# Antibody replacements against ribosomal protein eS24

The target was small ribosomal subunit protein eS24 from the TACK group.

Target sequence: MNILSMEKRENKLLNRVEVIARVGFPGGTPKRAEIREEISKRLGKPVDLVFIRKIITEYGKREALVTATVYNRKEDALKFEPAHIIKRNEKGKEESK

Starting antibody Fv, with heavy (HC) and light (LC) chains each numbered sequentially: VH: EVQLVESGGGLVQPGGSLRLSCAASGFDSGFSWYSWVRQAPGKGLEWVASILTFDGITDYADSVKGRFTISADTSKNTAYLQMNSLRAEDTAVYYCARDSLFFELNMLWGQGTLVTVSS VL: DIQMTQSPSSLSASVGDRVTITCRASQDIGDDHAWYQQKPGKAPKLLIYSEDGLKSGVPSRFSGSGSGTDFTLTISSLQPEDFATYYCQQEMLLIWTFGQGTKVEIK

The predicted pose of the binder on its target:
């Protein structure tokens, strides 16, 4: 998979970067973990500071719109990121809670 | 909590125009997905238009293409629906819905604004 | 476009009954679906989102199931306040599509 475009905006109140990316893929929709790593690489941030929020596929294009939050510090992520989002990003198919 | 308030509805003649507003209160990062959904009296929900505010990409239901235009002003936390060439079948309650993309998944809905297109 | 077809269009049931409403998408939408409740004169209220999601504050008698093309909303024990119209929705594409609605009447 590859990132086709990326828009980002700093949120200084929450000490995070808010990302909207378009990603392209040759096969089926990429897994959350794959997208997470690709965004981590693009932004030069540790993967455990990157949180995928939404993945919206675009019919007929082999593309998805992805929203993510990226923190500077783990303690800010734990403070501000919803717990269920943290959990879904840590293990892929891990049981919630 | 974010609240959405629609305004701009009213009575208008066929062929007329109205502009609806959807004002959001509270925090907004400027990355939002606004949608307009309408409901004719006694009928179901019909999606009308959507806008992604970060790049301005829009899409419309076939029934309104070429007549309606959705837009947004992120500095005002407001989305708009410009409705031109109105017809009787456009009579409905118009709801605004918003997903702010970076807060907990909640598609928030306003209370609706009534548009009546009648001679 | 994706078509969403609900069944039935209306039903009558007694308090305590199990009620099942189905929704079929014209193509595979994965888990990108939602169920809404609407009472007369009110805006739609989200009940179920995605495969994970009973919305906070929604009674546990509501549950959703399915993926791909076939989705089901179940009310395990119907209550008087559940009189409403129920809509399924897809959000897989930028375009939203709603089912035509299912009106639930209490006998």
């Amino acid at each position: 998979m590859n990132i086709l475009s990326m828009e980002k905006r700093e949120n200084k109140l929450l000490n995070r970067v808010e990302v909207i990316a378009r990603v392209g893929f040759p096969g089926g929709t990429p897994k959350r973990a794959e997208i997470r790593e690709e965004i981590s690489k693009r932004l030069g941030k540790p993967v455990d500071l990157v949180f995928i929020r939404k993945i919206i596929t675009e019919y007929g294009k082999r593309e998805a719109l992805v929203t993510a939050t990226v923190y500077n510090r783990k303690e800010d992520a734990l403070k501000f990121e919803p717990a269920h989002i943290i959990k879904r990003n840590e293990k892929g198919k891990e049981e919630s809670k | 909590e974010v609240q959405l308030v629609e305004s701009g509805g009213g009575l208008v003649q066929p062929g007329g125009s109205l502009r609806l507003s959807c004002a959001a209160s509270g925090f907004d990062s400027g990355f939002s997905w606004y949608s307009w959904v309408r409901q004719a009296p006694g009928k179901g929900l019909e999606w009308v238009a959507s806008i992604l505010t970060f790049d301005g990409i829009t899409d419309y239901a076939d029934s309104v293409k070429g007549r309606f235009t959705i837009s947004a002003d992120t500095s005002k936390n407001t989305a708009y629906l410009q409705m031109n060439s109105l017809r009787a079948e456009d009579t409905a309650v118009y709801y605004c819905a918003r997903d702010s993309l970076f807060f907990e998944l909640n598609m928030l809905w306003g209370q609706g604004t009534l548009v009546t297109v009648s001679s | 476009d994706i078509q969403m077809t609900q069944s039935p269009s209306s039903l009558s049931a007694s308090v305590g009954d199990r009620v099942t409403i189905t929704c079929r998408a014209s193509q595979d939408i994965g888990d990108d679906h939602a169920w809404y409740q609407q009472k007369p004169g009110k805006a739609p209220k989200l009940l179920i989102y995605s495969e994970d999601g009973l919305k906070s504050g929604v009674p546990s008698r509501f549950s959703g199931s399915g993926s791909g093309t076939d989705f089901t909303l179940t009310i395990s024990s119907l209550q008087p306040e559940d009189f409403a119209t129920y809509y399924c929705q897809q959000e897989m594409l930028l375009i939203w599509t709603f089912g035509q609605g299912t009106k639930v009447e209490i006998k």

All structures and outcomes here were predicted by computer, and none has been tested in the lab.

## 1. HC L52F

HC L52F, in CDR-H2, was predicted to be harmless. Phenylalanine met target Leu65 as leucine had, but the pose shifted and HC Phe54 lost touch with that residue. The starting antibody remained the working design.

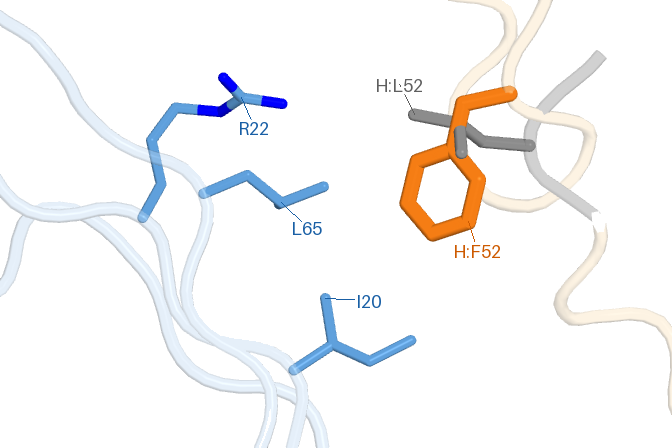
HC L52F, with the old side chain gray, the new one orange, and target Ile20, Arg22 and Leu65 blue. In every panel, a dashed line is a polar contact in that particular model; the text goes by what most predictions agree on, which may be fewer bonds.

## 2. HC F54V

Nearby, HC F54V also looked harmless and was not kept. The ring had covered target Glu7, Ile20 and Leu65, whereas valine reached only Ile20, suggesting that the wider coverage was dispensable.

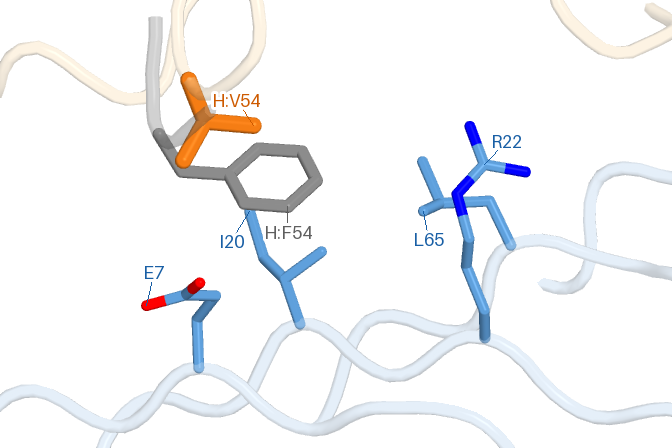
HC F54V beside target Glu7, Ile20, Arg22 and Leu65.

## 3. LC L93W

The prediction for LC L93W, in CDR-L3, was neutral. Leucine had grazed target Thr57 and Tyr59. Tryptophan rested more firmly against Tyr59, but pairing the aromatic side chains brought no advantage, and leucine stayed.

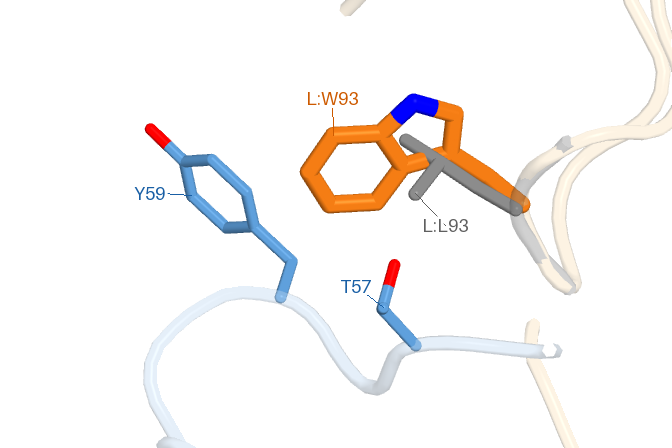
LC L93W near target Thr57 and Tyr59, with the old binder laid onto the new pose.

## 4. HC L52A

Trimming CDR-H2 with HC L52A was predicted to be harmless. Alanine gave up leucine's contact with target Leu65, and HC Phe54 left target Glu7. HC Trp33 picked up Leu65, perhaps compensating. The working design was unchanged.

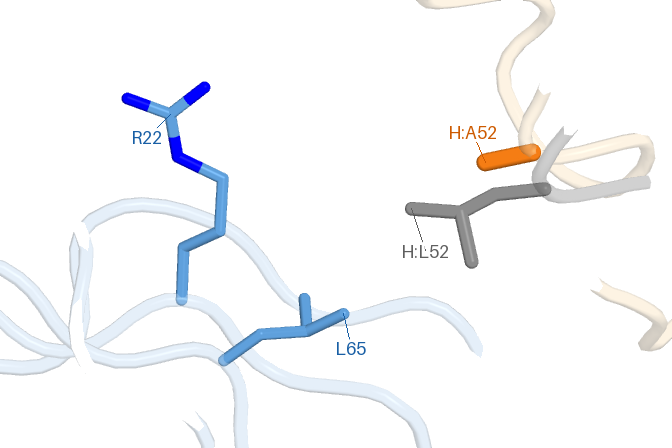
HC L52A beside target Arg22 and Leu65.

## 5. HC E104V

HC E104V, in CDR-H3, came out as harmless and was set aside. Glutamate's hydrogen bond to target His84 gave way to glancing contacts with Arg53 and His84, while HC Phe54 lost target Leu65. That hydrogen bond appeared to be expendable.

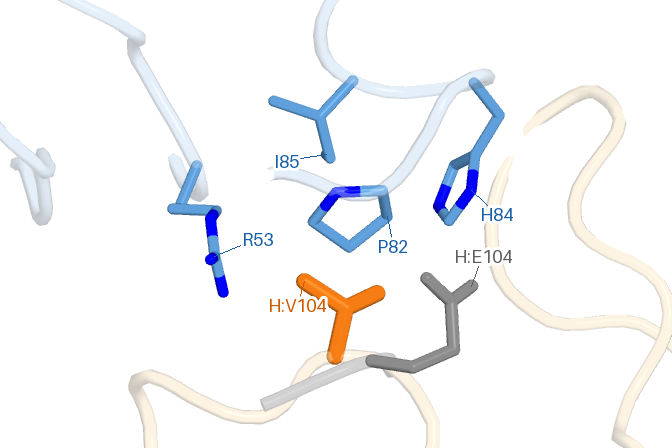
HC E104V among target Arg53, Pro82, His84 and Ile85.

## 6. LC L93S

LC L93S was predicted to be helpful and entered the working design. Serine only brushed target Ile56, Thr57 and Tyr59, so local contacts did not explain the gain.

Elsewhere, LC Tyr49 gained a hydrogen bond to target His84, and LC Glu51 a salt bridge to target Lys91. A small polar residue may have let the light chain settle in a way that leucine and tryptophan did not.

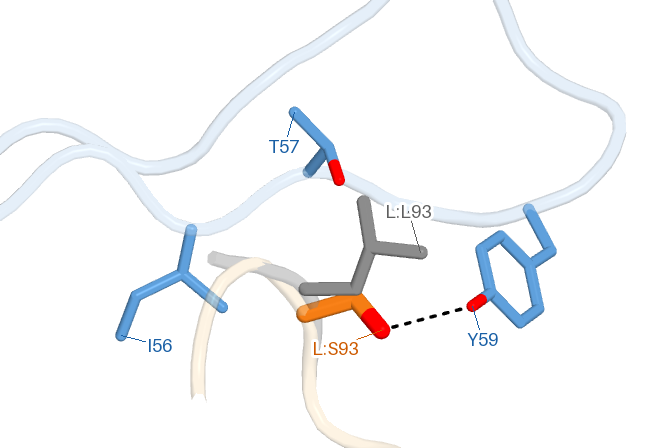
LC L93S near target Ile56, Thr57 and Tyr59, with the old binder laid onto the new pose.

## 7. LC S50A

In CDR-L2, LC S50A registered as harmless. Removing the hydroxyl cost a hydrogen bond to target Arg88, and alanine leaned on target His84 instead. The bridge from LC Glu51 to target Lys91 also went, but a new backbone hydrogen bond between LC Asp31 and Arg88 may have offset these losses. Serine was retained.

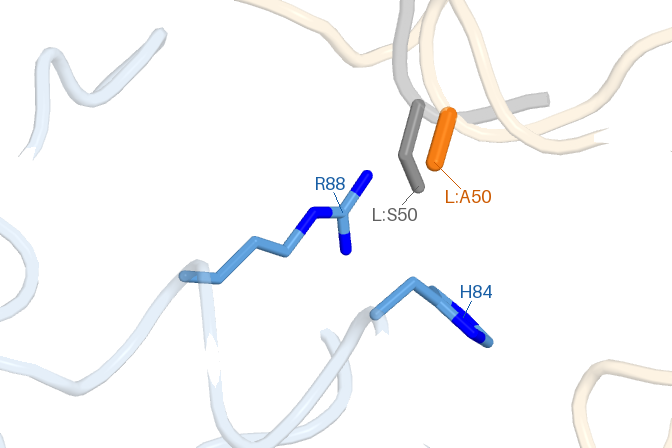
LC S50A beside target His84 and Arg88.

## 8. LC Y49D

The framework replacement LC Y49D was predicted to be harmless and was not adopted. Tyrosine had lain against target His84 and hydrogen-bonded to it, while the shorter aspartate found no lasting partner. The pose shifted and salt bridges to target Lys87 and Lys91 disappeared. The contacts did not explain why this was tolerated.

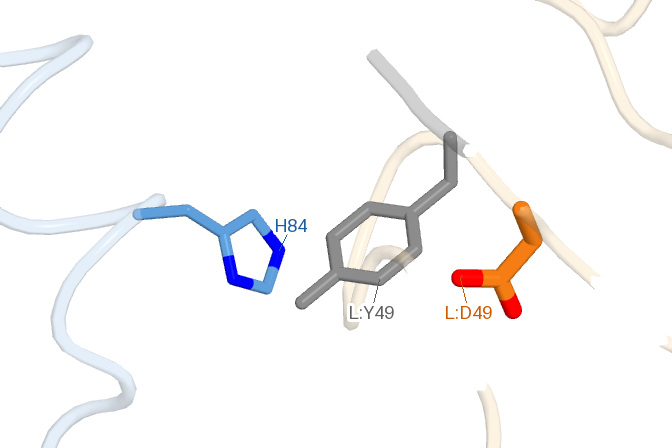
LC Y49D beside target His84.

## 9. HC F31W

Enlarging a CDR-H1 ring through HC F31W was helpful in the prediction, and this candidate became the working design. Phenylalanine had touched target Arg9 and Ile20. Tryptophan kept both and added Glu7 and Glu18, while HC Leu52 regained target Leu65.

The broader ring probably suited these strands because it could cover both isoleucine and the carbon stems of the charged side chains.

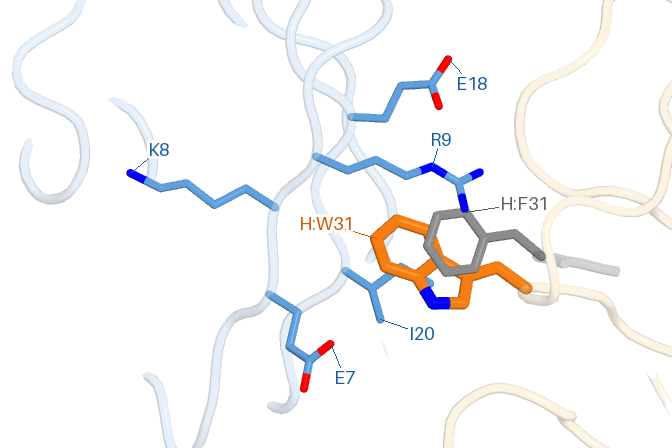
HC F31W against target Glu7, Arg9, Glu18 and Ile20.

## 10. LC E51L

LC E51L, in CDR-L2, had a neutral predicted effect. Glutamate had no stable target partner at this stage, and leucine merely skimmed target Arg88. LC Ile95 lost its contact with target Tyr59, and the working design stood.

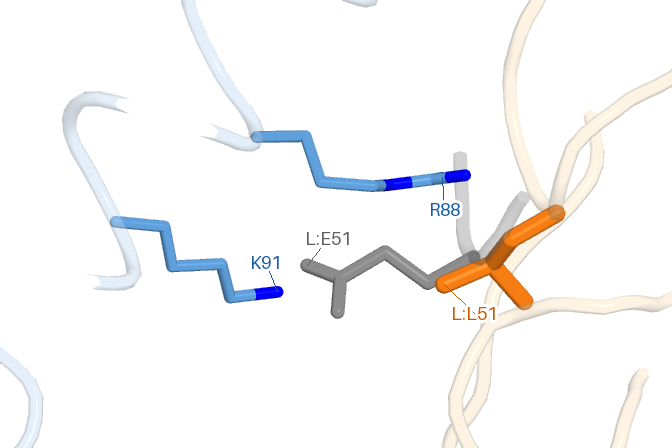
LC E51L near target Arg88 and Lys91.

## 11. HC L52P

HC L52P was predicted to be harmful and was dropped. Proline lost leucine's contacts with target Ile56 and Leu65, and other binder residues lost contacts with target Glu58, Thr67 and Arg88.

Since alanine had been tolerated earlier without steady contact, the missing side chain was unlikely to be the whole cause. Proline restricts the backbone and lacks an amide hydrogen, so it may have distorted CDR-H2.

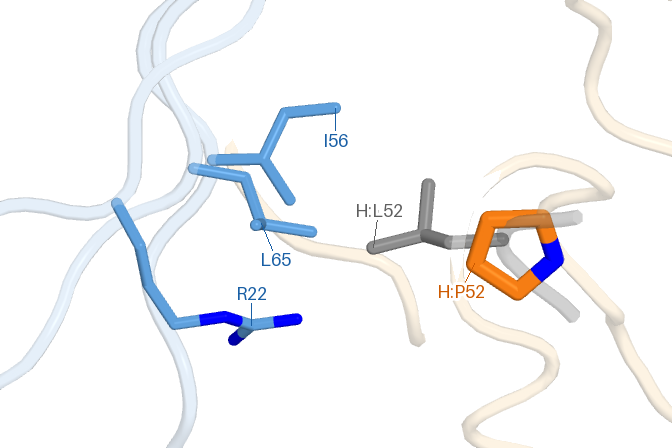
HC L52P beside target Arg22, Ile56 and Leu65.

## 12. HC F102I/LC E91D

Together, HC F102I/LC E91D were predicted to be helpful, and both were carried forward. In CDR-H3, isoleucine kept phenylalanine's contacts with target Glu18 and Thr67 and its backbone hydrogen bond to Arg53, but gave up Ile20, Thr69 and the backbone bond to Arg16. In CDR-L3, the shorter acid preserved the salt bridge to target Lys54.

HC Trp31 gained a hydrogen bond to target Glu7 and contact with Val19, and HC Leu101 gained a backbone hydrogen bond to target Thr67, although contacts with target Thr57 and Glu58 were lost. The heavy chain loops may have seated better, but neither replacement could be credited alone.

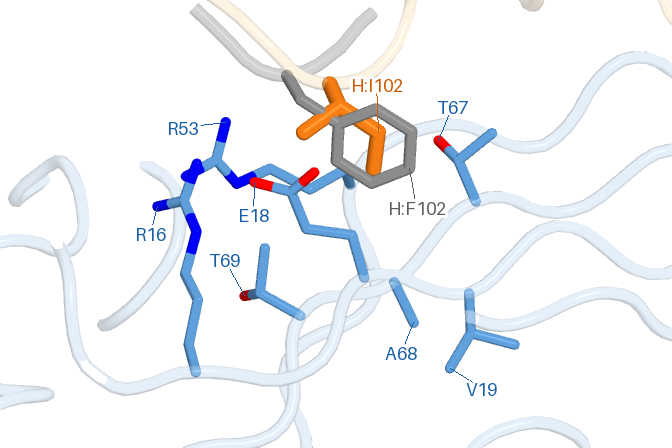
HC F102I among target Arg16, Glu18, Arg53, Thr67 and Thr69.

## 13. LC W96F

LC W96F, in CDR-L3, appeared harmless and was left out. Neither ring engaged the target consistently. Changes elsewhere, including a new salt bridge from LC Asp32 to target Arg32 and less contact between HC Trp31 and target Glu7, brought no net benefit.

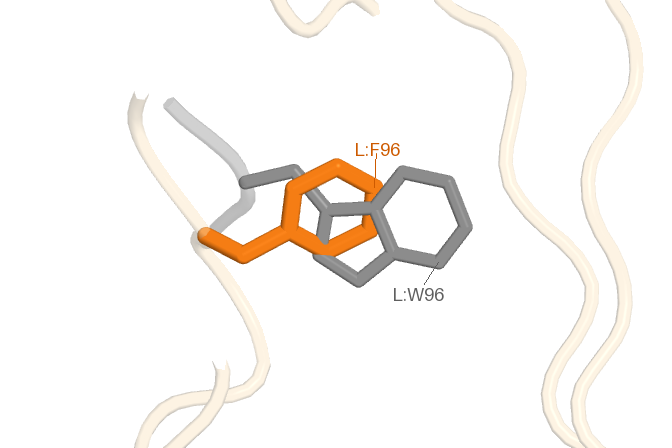
LC W96F, with no target residue close enough to be drawn.

## 14. HC W31E/D99R

The prediction for HC W31E/D99R was harmful, so the pair was discarded. HC Glu31 retained only target Ile20 from tryptophan's broad footprint and put a negative charge near target Glu7. In CDR-H3, HC Arg99 still touched target Lys54 but could not form aspartate's salt bridge. HC Ser29 also lost its backbone hydrogen bond to target Arg9.

Both replacements brought like charges together, and either could have caused the decline, which came despite a new bridge from LC Asp32 to target Lys54.

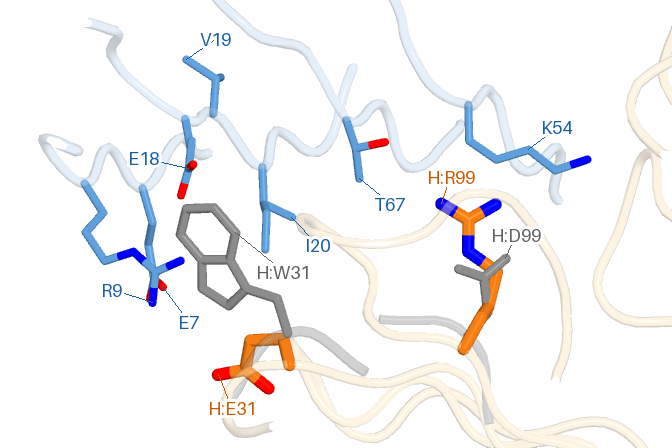
HC W31E/D99R with target Glu7, Arg9, Ile20 and Lys54.

## 15. LC G53V

Adding a side chain to CDR-L2 with LC G53V was predicted to be helpful, and it joined the working design. Glycine had made no sustained contact, whereas valine nestled against target His84. LC Ser50 gained a backbone hydrogen bond to target Arg88, and LC Asp52 switched its salt bridge from target Lys87 to Arg88. Valine's compact nonpolar surface may have steadied the loop against this helix.

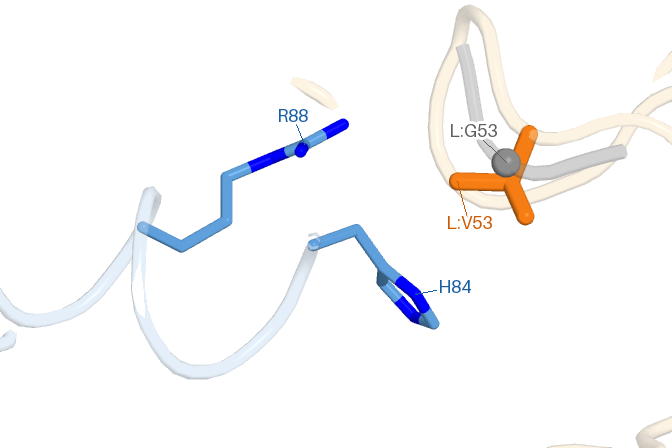
LC G53V beside target His84 and Arg88.

## 16. HC E104L/LC L94F

HC E104L/LC L94F came out as harmful and was not kept. In CDR-H3, leucine lost glutamate's contact with target Pro82. In CDR-L3, phenylalanine stayed on target Ile56 and added a hydrogen bond between its backbone and that of Thr57. HC Leu105 reached target Ile85, but HC Leu52 lost Ile56. This candidate alone could not separate the two effects.

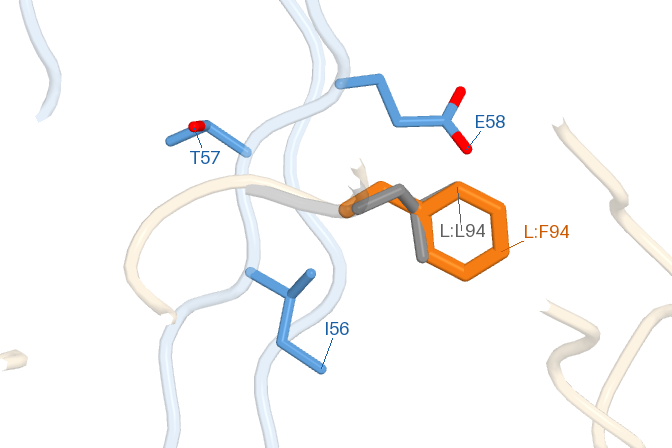
LC L94F, from the paired replacement, beside target Ile56, Thr57 and Glu58.

## 17. LC L94F

On its own, LC L94F was also predicted to be harmful, so leucine stayed. Phenylalanine again touched target Ile56 and bonded to the Thr57 backbone, and HC Leu52 again lost Ile56. The larger ring may have crowded a patch shared by both chains, outweighing added hydrogen bonds to target Arg9 and Thr57. It could therefore account for the previous decline, though HC E104L was never tried alone.

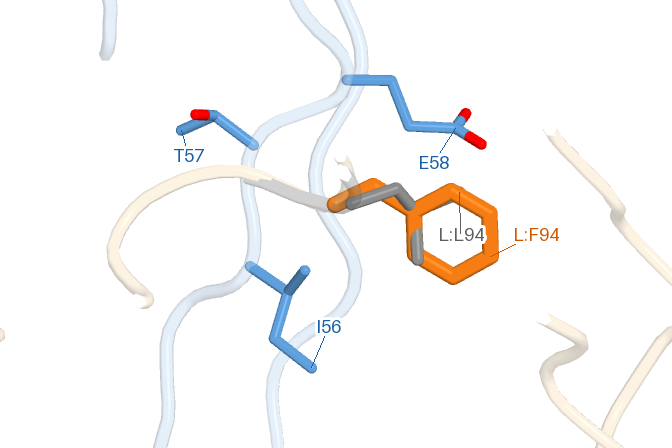
LC L94F beside target Ile56, Thr57 and Glu58.

## The resulting design

The best design was candidate 15, carrying HC F31W/F102I and LC G53V/E91D/L93S. It was predicted to be far better than the start, with a confidently modelled interface.

Final sequence: VH: EVQLVESGGGLVQPGGSLRLSCAASGFDSGWSWYSWVRQAPGKGLEWVASILTFDGITDYADSVKGRFTISADTSKNTAYLQMNSLRAEDTAVYYCARDSLIFELNMLWGQGTLVTVSS VL: DIQMTQSPSSLSASVGDRVTITCRASQDIGDDHAWYQQKPGKAPKLLIYSEDVLKSGVPSRFSGSGSGTDFTLTISSLQPEDFATYYCQQDMSLIWTFGQGTKVEIK

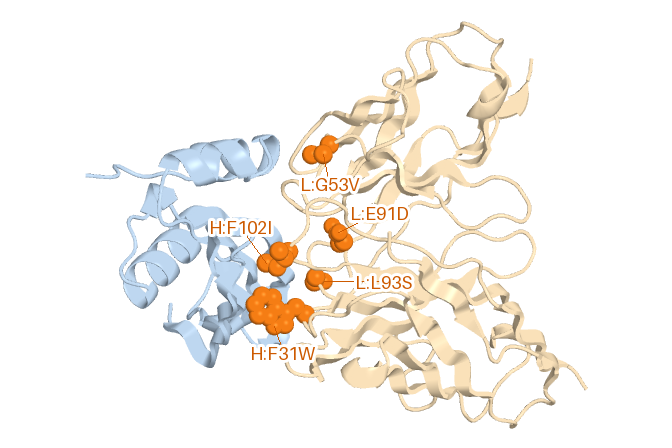
The final complex, with the target pale blue, the binder pale orange and the side chains that differ from the start as orange spheres.

## What eS24 wants from a binder

Along the target's strands, the predictions favored a broad aromatic at HC 31, covering target Glu7, Arg9, Glu18 and Ile20. Aliphatic side chains filled out this surface, with HC Ile102 against target Glu18 and Thr67, and HC Leu52 and LC Leu94 sharing target Ile56. Acids met the nearby positive charges: HC Asp55 paired with target Arg22, and HC Asp99 and LC Asp91 with target Lys54. HC Ile102 and LC Asp91 were supported only as a pair.

At the target's helix, the predictions favored a compact hydrophobic residue at LC 53 against His84, with LC Asp31, Glu51 and Asp52 surrounding target Arg88. At LC 93, small, polar serine did better than leucine or tryptophan.

The predictions argued against proline at HC 52, phenylalanine at LC 94, and the combination of an acid at HC 31 with a base at HC 99, which set like charges against the target.